Engineer: The target is a DUF7683 domain-containing protein from Cytophagales, possibly just one domain of it, and the binder is a nanobody.

Target: MNIHPFSEVERYIRFFEKERDQFMTGEILLESVQLVDLLKLIPEEEYKDDFLLFNCYELNEKRLEFLAKLLNKEIPYDLRKYKYYLEANSK

Starting nanobody: EVQLVESGGGLVQTGGSLRLSCTASGSISSLVPVGWYRQVPGTQYELVAGILPSGRLSYEDSVKGRFTISRDNAKNTLYLQMNSLKPEDTGMYYCAGVSNDDIYGSWGQGTQVTVSS

Computed backbone of the complex, before any changes:
């Protein structure tokens, strides 16, 4: 078993009101989503050397719908009110 | 599952060189992308270098021109050649990669690099 500093990384959809974007409105934990699938979501030209996706990546409608399919659930979103991001935390 | 083991770290003077090695329990070529991360004391984890799915090499700006990532499939080894080392390169260096079987990616336990002034 490899023990490494990122073994407890949690990944989220985080969203912020467009008019008050310095405050997080909410988050959705991405349980059981594989990194290899997230790398299909964020193109190589965007993530570059961040191939473990630790930076923040904006989620448009297509990216949110891709995540909904990966999770096999409906993810309600409102792109008129909110900005959405793929984010990671270490625990 | 792929296990990764780093080696080649150590203490070196400013301006010196080190070569880090990473071996895999399976084939290193099955990890795409694959590369190196580091943690410099007192800072967040930093991306250093990677071999991307297209085969393109990518480097963090602060190491570009000084560090070279390479892979030798015959020896099943990923390398990081580090030249012109600076005290700010001091940190724990991790080999990391992505395979289809791994929710979080595959990671080594790290090898320490210490650059004295």
């Amino acid at each position: 078993m490899n023990i490494h500093p990122f073994s407890e990384v949690e990944r989220y959809i985080r969203f912020f009101e467009k008019e008050r974007d310095q405050f997080m409105t909410g988050e959705i934990l991405l349980e059981s989503v594989q990194l290899v699938d997230l790398l299909k979501l964020i193109p190589e030209e965007e993530y570059k050397d961040d191939f473990l996706l630790f930076n923040c990546y904006e989620l448009n409608e297509k990216r949110l719908e891709f995540l909904a399919k990966l999770l096999n659930k409906e993810i309600p979103y409102d792109l008129r009110k909110y900005k959405y991001y793929l984010e990671a935390n270490s625990k | 599952e792929v296990q990764l083991v780093e080696s080649g770290g150590g203490l070196v003077q400013t301006g010196g060189s080190l070569r880090l090695s990473c071996t895999a329990s399976g084939s290193i070529s099955s990890l795409v992308p694959v590369g190196w991360y580091r943690q410099v004391p007192g800072t967040q984890y930093e991306l250093v270098a990677g071999i991307l799915p297209s085969g393109r090499l990518s480097y963090e700006d602060s190491v570009k021109g000084r560090f070279t990532i390479s892979r030798d499939n015959a020896k099943n080894t990923l390398y990081l050649q580090m030249n012109s080392l600076k005290p700010e390169d001091t940190g724990m260096y991790y080999c990391a990669g992505v395979s289809n079987d791994d929710i979080y990616g595959s990671w080594g336990q790290g090898t320490q690099v210490t650059v004295s002034s």

What is the site like?

Analyst: It combines helical residues such as Leu35, Leu39, Glu44 and Tyr47, the strand residue Val9, and loop residues including Phe6, Gln34, Phe51 and Leu52. Numbering runs sequentially along each chain, with no antibody scheme. All structures and outcomes here are computed predictions, not laboratory measurements.

Engineer: The starting nanobody has no reliable pose, so its contacts are unknown. What does P53H in CDR2 do?

Analyst: It comes out behind in the prediction. The pose stays uncertain, so no contact explains why.

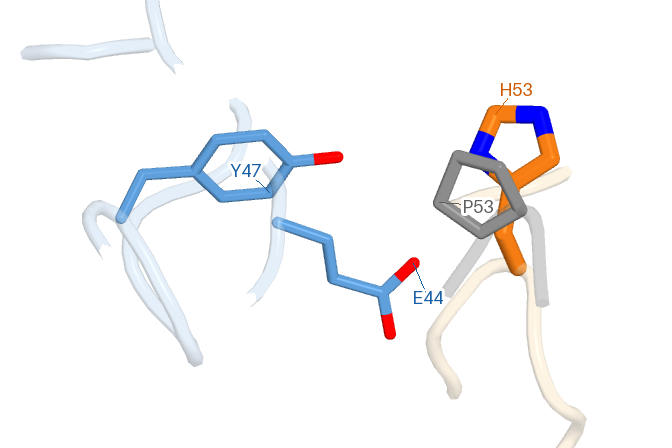
P53H near target Glu44 and Tyr47, with the old side chain gray, the new one orange and target residues blue. Throughout, dashed lines are the polar contacts of just the one model drawn; the description keeps to bonds found in a majority of the models.

Engineer: What about S58W in CDR2 with A96V and S99I in CDR3?

Analyst: The calculation disfavors them. All add hydrophobic bulk, but without a settled pose I can't single out a cause.

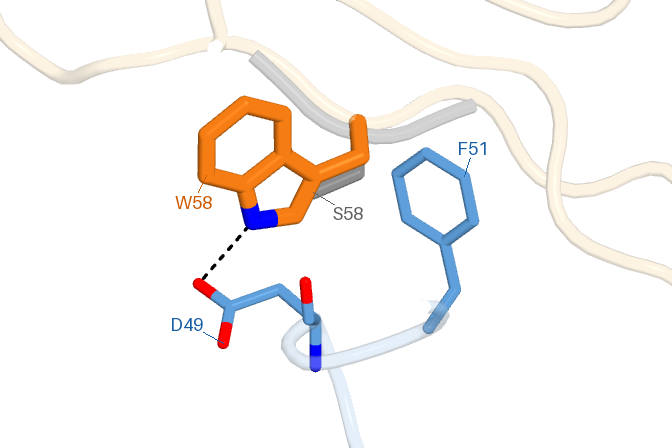
S58W near target Asp49 and Phe51, with the old binder laid onto the new pose.

Engineer: And L52I and R56E in CDR2, with N100L in CDR3?

Analyst: Predicted affinity is lower than for the start, again with no dependable pose to interpret.

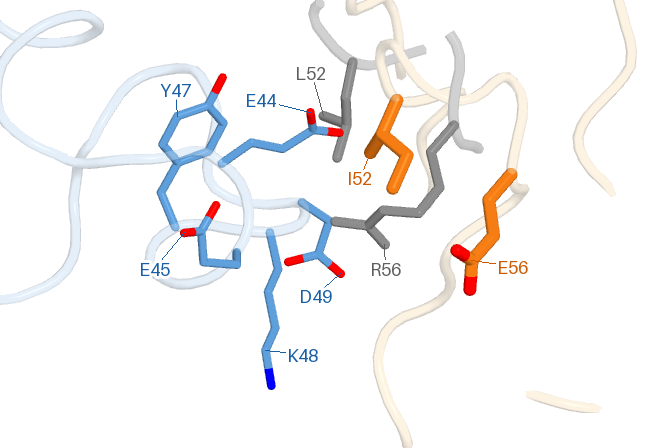
L52I and R56E near target Glu44, Glu45, Tyr47, Lys48 and Asp49.

Engineer: Still from the start, how do D101G, I103V and G105A in CDR3 fare?

Analyst: They come out ahead in the prediction, giving the best design so far and a defined pose. The binder's Gly101 backbone hydrogen-bonds to target Gln34, Val103 rests against target Ser32, and Ala105 meets target Leu52. Glycine may let the loop bend into place while alanine adds a small nonpolar contact, but the credit belongs to the set.

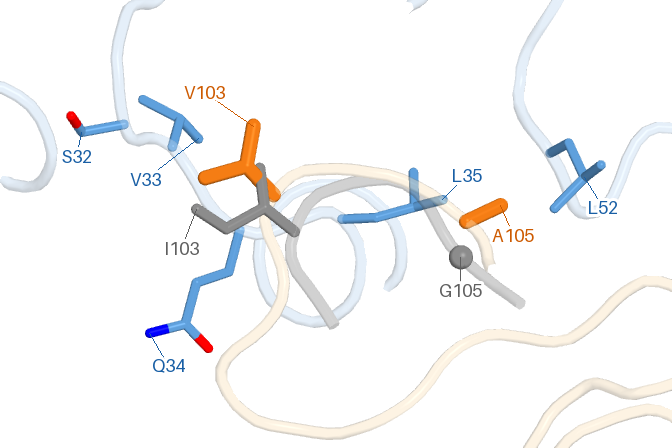
I103V and G105A beside target Ser32, Val33, Gln34, Leu35 and Leu52.

Engineer: Building on that, take L52G, P53S and S99V. The binder's Leu52 lies against target Glu44 and Phe51, Pro53 grazes target Glu44 and Tyr47, and Ser99 brushes target Val36.

Analyst: The set is predicted to be strongly deleterious, and the pose becomes unreliable. Losing leucine's surface and proline's rigidity could loosen CDR2, though the changes aren't separated.

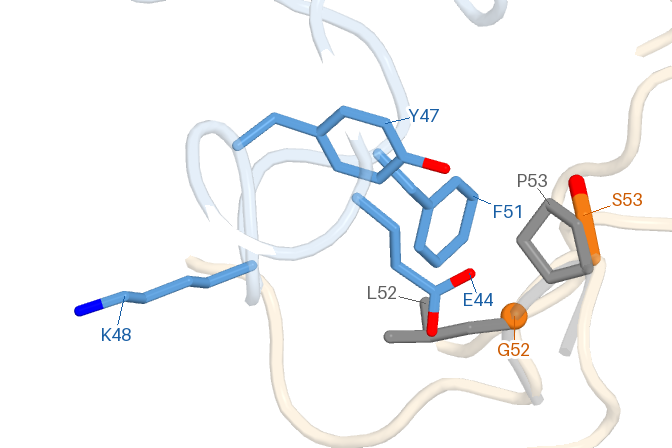
L52G and P53S laid onto the earlier pose, near target Glu44, Tyr47, Lys48 and Phe51.

Engineer: What about Y104Q in CDR3? The tyrosine covers target Ser7, Glu8 and Val9 and hydrogen-bonds to Glu10.

Analyst: The calculation favors it, so it joins the best design so far. Gln104 contacts target Glu8 and Val9, and trades the Glu10 bond for one to the Val9 backbone. A flexible amide probably suits this exposed stretch of backbone better than a rigid ring.

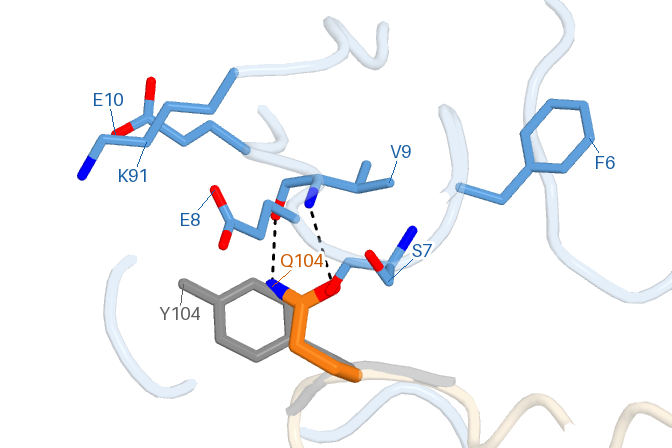
Y104Q beside target Phe6, Ser7, Glu8, Val9 and Glu10.

Engineer: Consider G50Y, S54T and G101L. The binder's Gly50 skims target Phe51, Ser54 hydrogen-bonds to target Glu44 through backbone and side chain, and Gly101 bonds to target Gln34.

Analyst: Predicted affinity is much lower, and no trustworthy pose remains. Each change enlarges a small interface residue, so crowding is plausible at any of them.

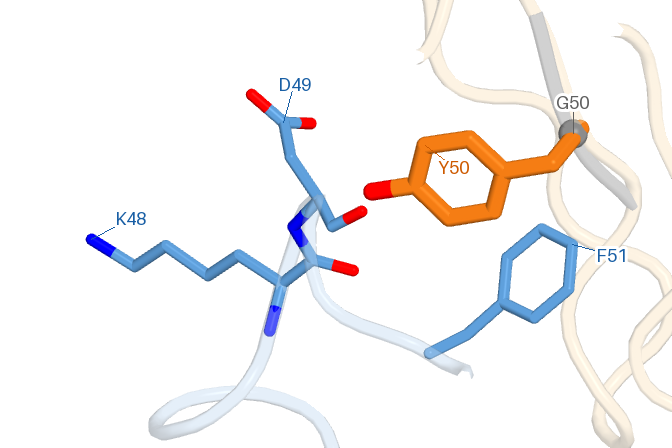
G50Y laid onto the earlier pose, near target Lys48, Asp49 and Phe51.

Engineer: And G35D alone? That CDR1 glycine only just reaches target Phe51.

Analyst: It falls far behind in the prediction, with the pose unresolved. Aspartate likely forces both bulk and charge into a tight space beside a hydrophobic ring.

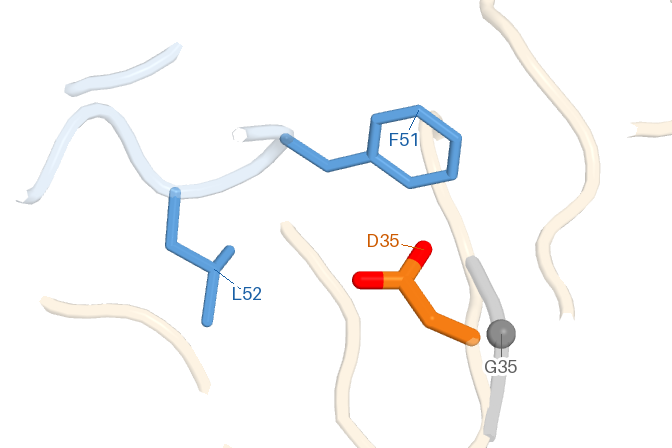
G35D beside target Phe51 and Leu52.

Engineer: What of V34F, P53R and N100L? The binder's Val34 lightly touches target Phe51, Pro53 grazes target Glu44 and Tyr47, and Asn100 brushes target Gln34 and Val36.

Analyst: The calculation disfavors the combination. Arg53 now leans on target Leu39, while Phe34 and Leu100 keep the same faint contacts. The added bulk seems to buy little, but the contacts don't explain the drop.

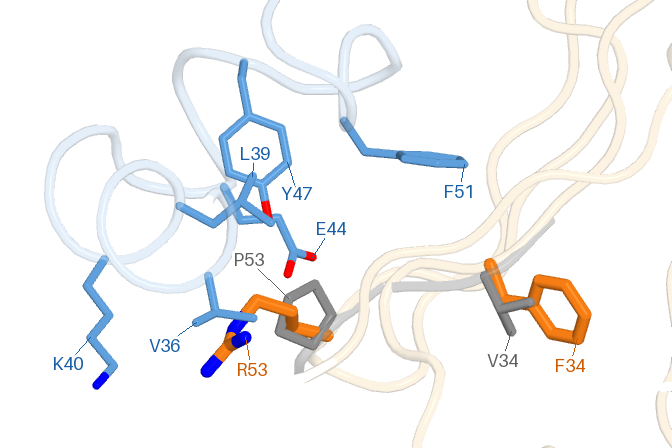
P53R and V34F near target Val36, Leu39, Glu44, Tyr47 and Phe51.

Engineer: How about G35L, S54D and A105S? Gly35 is close to target Phe51, Ser54 bonds to target Glu44, and Ala105 sits against target Leu52.

Analyst: They are predicted to be highly deleterious, leaving no convincing pose. Leucine may crowd Phe51, aspartate may repel Glu44, and serine brings polarity to a nonpolar contact. Any could contribute.

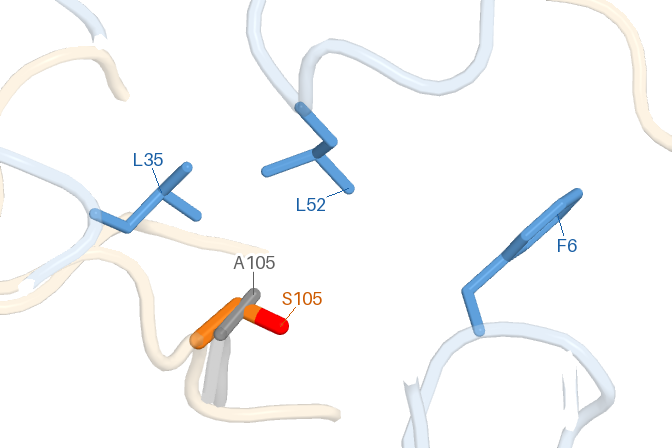
A105S laid onto the earlier pose, near target Phe6, Leu35 and Leu52.

Engineer: V103I restores the starting residue where valine contacts target Ser32. What happens?

Analyst: It is predicted to be about neutral, so valine stays. Isoleucine makes the same contact, which suggests the earlier CDR3 gain came mainly from the other changes.

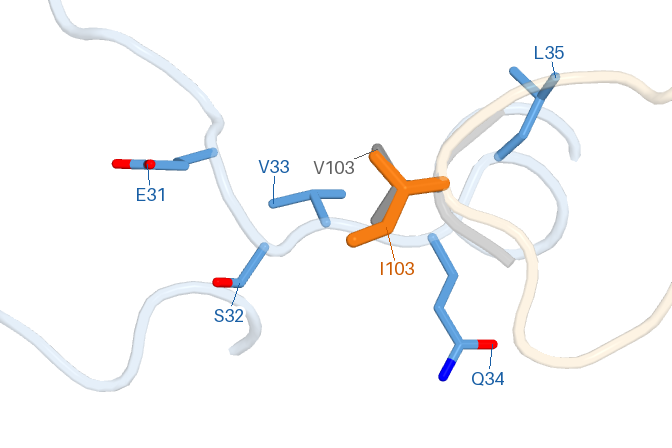
V103I beside target Ser32, Val33 and Gln34.

Engineer: And G101Y, where the glycine's backbone bonds to target Gln34?

Analyst: Predicted affinity is lower. That bond survives, and the binder's Asn100 backbone also bonds to Gln34, but its Asp102 loses a backbone-to-backbone hydrogen bond with target Leu35. Glycine may allow the loop shape that this pairing needs.

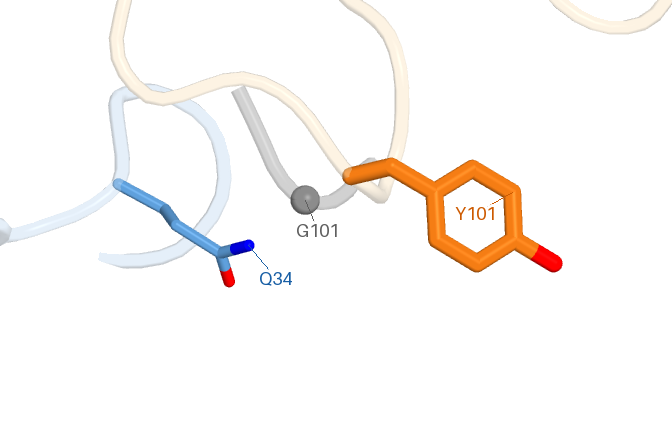
G101Y beside target Gln34.

Engineer: What does P33N do in CDR1? The proline nestles against target Leu39 and Phe51.

Analyst: It comes out ahead in the prediction and becomes part of the best design so far. Asn33 keeps those contacts and hydrogen-bonds to target Tyr47 and the Phe51 backbone, which proline's side chain cannot do. That probably explains the gain. Nearby, the binder's Leu52 gains contact with target Tyr47 and its Ser58 with Phe51, while its Tyr37 leaves Phe51.

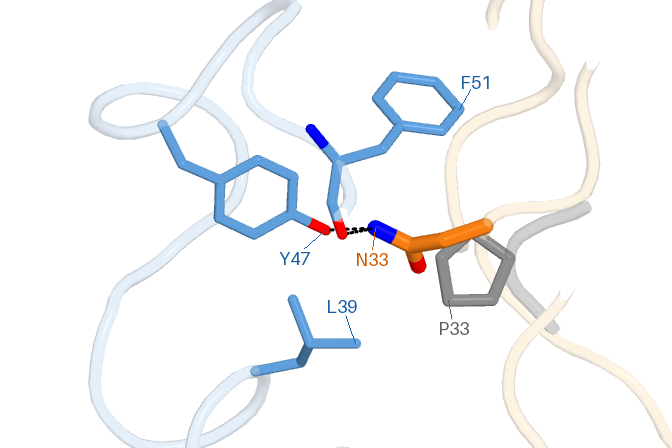
P33N among target Leu39, Tyr47 and Phe51.

Engineer: What about Q104I? The glutamine now lies along target Ser7 and Val9, still bonding to the Val9 backbone.

Analyst: The calculation strongly disfavors it. Isoleucine keeps only the Val9 contact, and its side chain cannot hydrogen-bond, a likely cause. Elsewhere, the binder's Asn33 shifts from target Leu39 toward Tyr47, and its Tyr37 loses target Leu52.

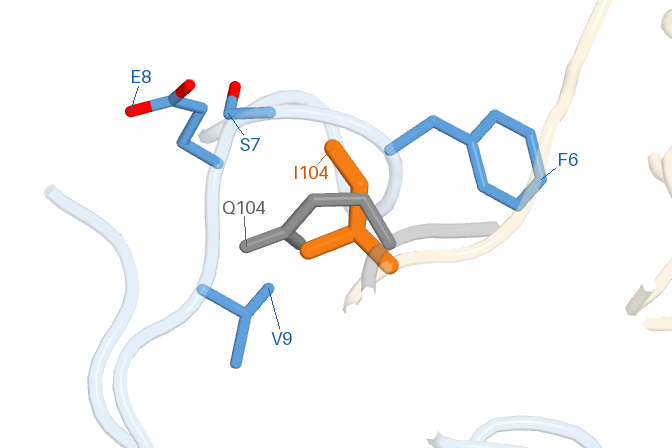
Q104I beside target Phe6, Ser7, Glu8 and Val9.

Engineer: And V103T, at the contact with target Ser32?

Analyst: Predicted affinity is essentially unchanged, and valine stays. Threonine touches target Val33 as well as Ser32. This spot seems to accept branched side chains whether polar or not.

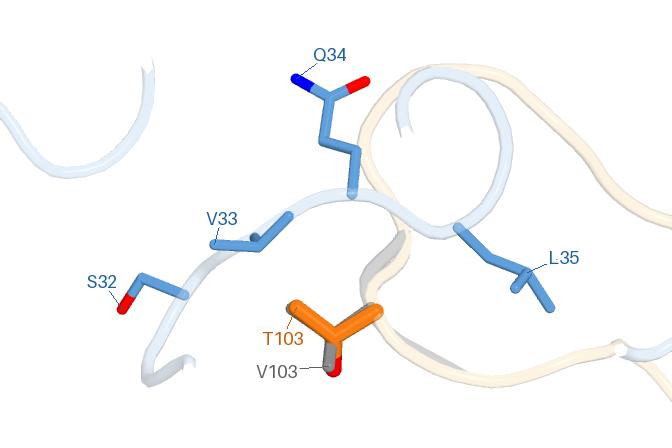
V103T beside target Ser32, Val33, Gln34 and Leu35.

Engineer: How does S54R fare? The serine's backbone and side chain bond to target Glu44.

Analyst: It comes out far behind in the prediction. Despite its complementary charge, arginine makes no lasting target contact, though the binder's Trp107 picks up target Phe54. Arginine is probably too long to reproduce serine's close grip.

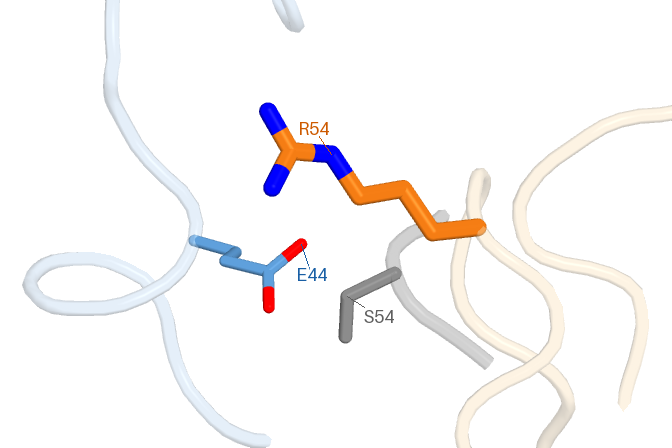
S54R near target Glu44.

Engineer: And S54G, replacing that same partner of Glu44?

Analyst: Predicted affinity is again much lower. Glycine has no steady contact, and the binder's Asn33 loses its hydrogen bonds and its contact with target Leu39. The binder's Val32 and Asn100 reach target Val36, and its Tyr37 reaches Phe51, apparently without compensating. Small size isn't enough, so serine's hydroxyl likely matters.

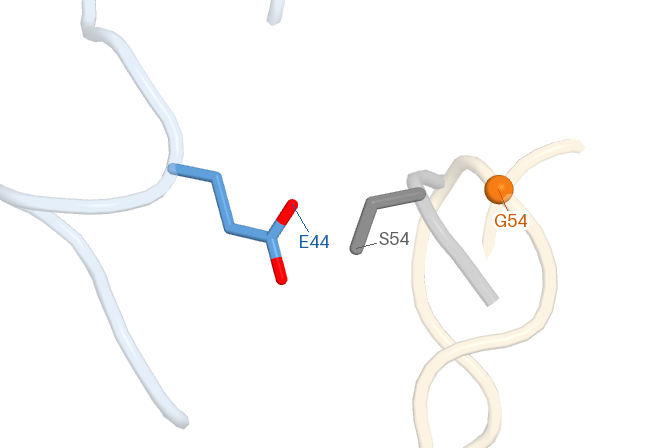
S54G near target Glu44.

Engineer: What about N33S? The asparagine contacts target Leu39 and Phe51, bonding to Tyr47 and the Phe51 backbone.

Analyst: It is predicted to be deleterious. Serine keeps only the Phe51 contact, probably being too short to bridge the same partners. The binder's Ser58 loses Phe51, while its Val32 gains target Val36 and its Tyr37 gains target Phe51 and Phe54.

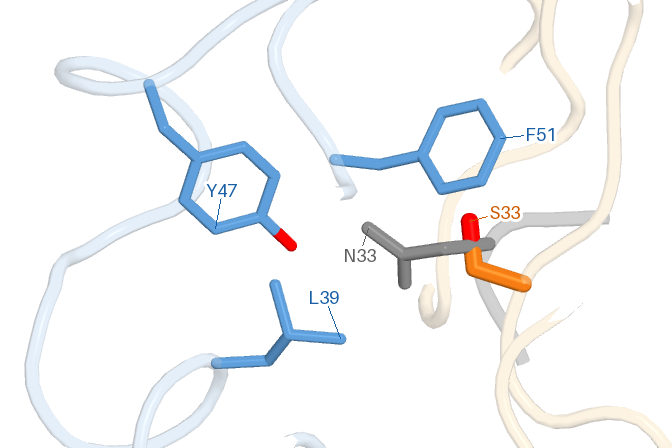
N33S near target Leu39, Tyr47 and Phe51.

Engineer: Which design is best overall?

Analyst: The one carrying P33N, D101G, I103V, Y104Q and G105A. It comes out far ahead of the start in the prediction, although the modelled interface is only moderately confident.

Final nanobody: EVQLVESGGGLVQTGGSLRLSCTASGSISSLVNVGWYRQVPGTQYELVAGILPSGRLSYEDSVKGRFTISRDNAKNTLYLQMNSLKPEDTGMYYCAGVSNGDVQASWGQGTQVTVSS

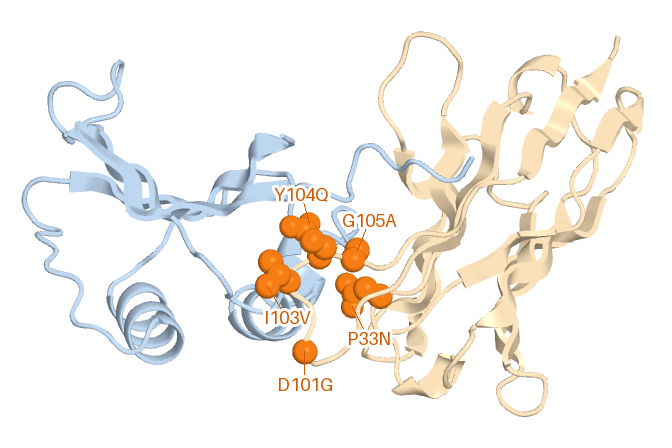
The whole final complex, with the target pale blue, the binder pale orange and side chains that differ from the start as orange spheres.

Engineer: So what does this target want from a binder?

Analyst: The predictions favor well-placed hydrogen bonds around a hydrophobic surface. On the binder, that means asparagine at 33 for target Tyr47 and the Phe51 backbone, serine at 54 for target Glu44, and glutamine at 104 for the target's Val9 backbone. Glycine at 101 goes with CDR3 backbone bonds to target Gln34 and Leu35, while 103 accepts valine, isoleucine or threonine.

The modelled hydrophobic contacts put the binder's Leu47 and Leu52 on target Phe51, its Val98 on target Leu35, Val36 and Leu39, its Tyr37, Ala105 and Trp107 on target Leu52, and its Tyr45 and Trp107 on target Phe6. None of these residues is changed alone, so their individual weight is uncertain.

The predictions favor keeping glycine at 35, next to target Phe51, and avoiding bulk at 101 or replacements that give up the hydrogen bonds at 33, 54 and 104.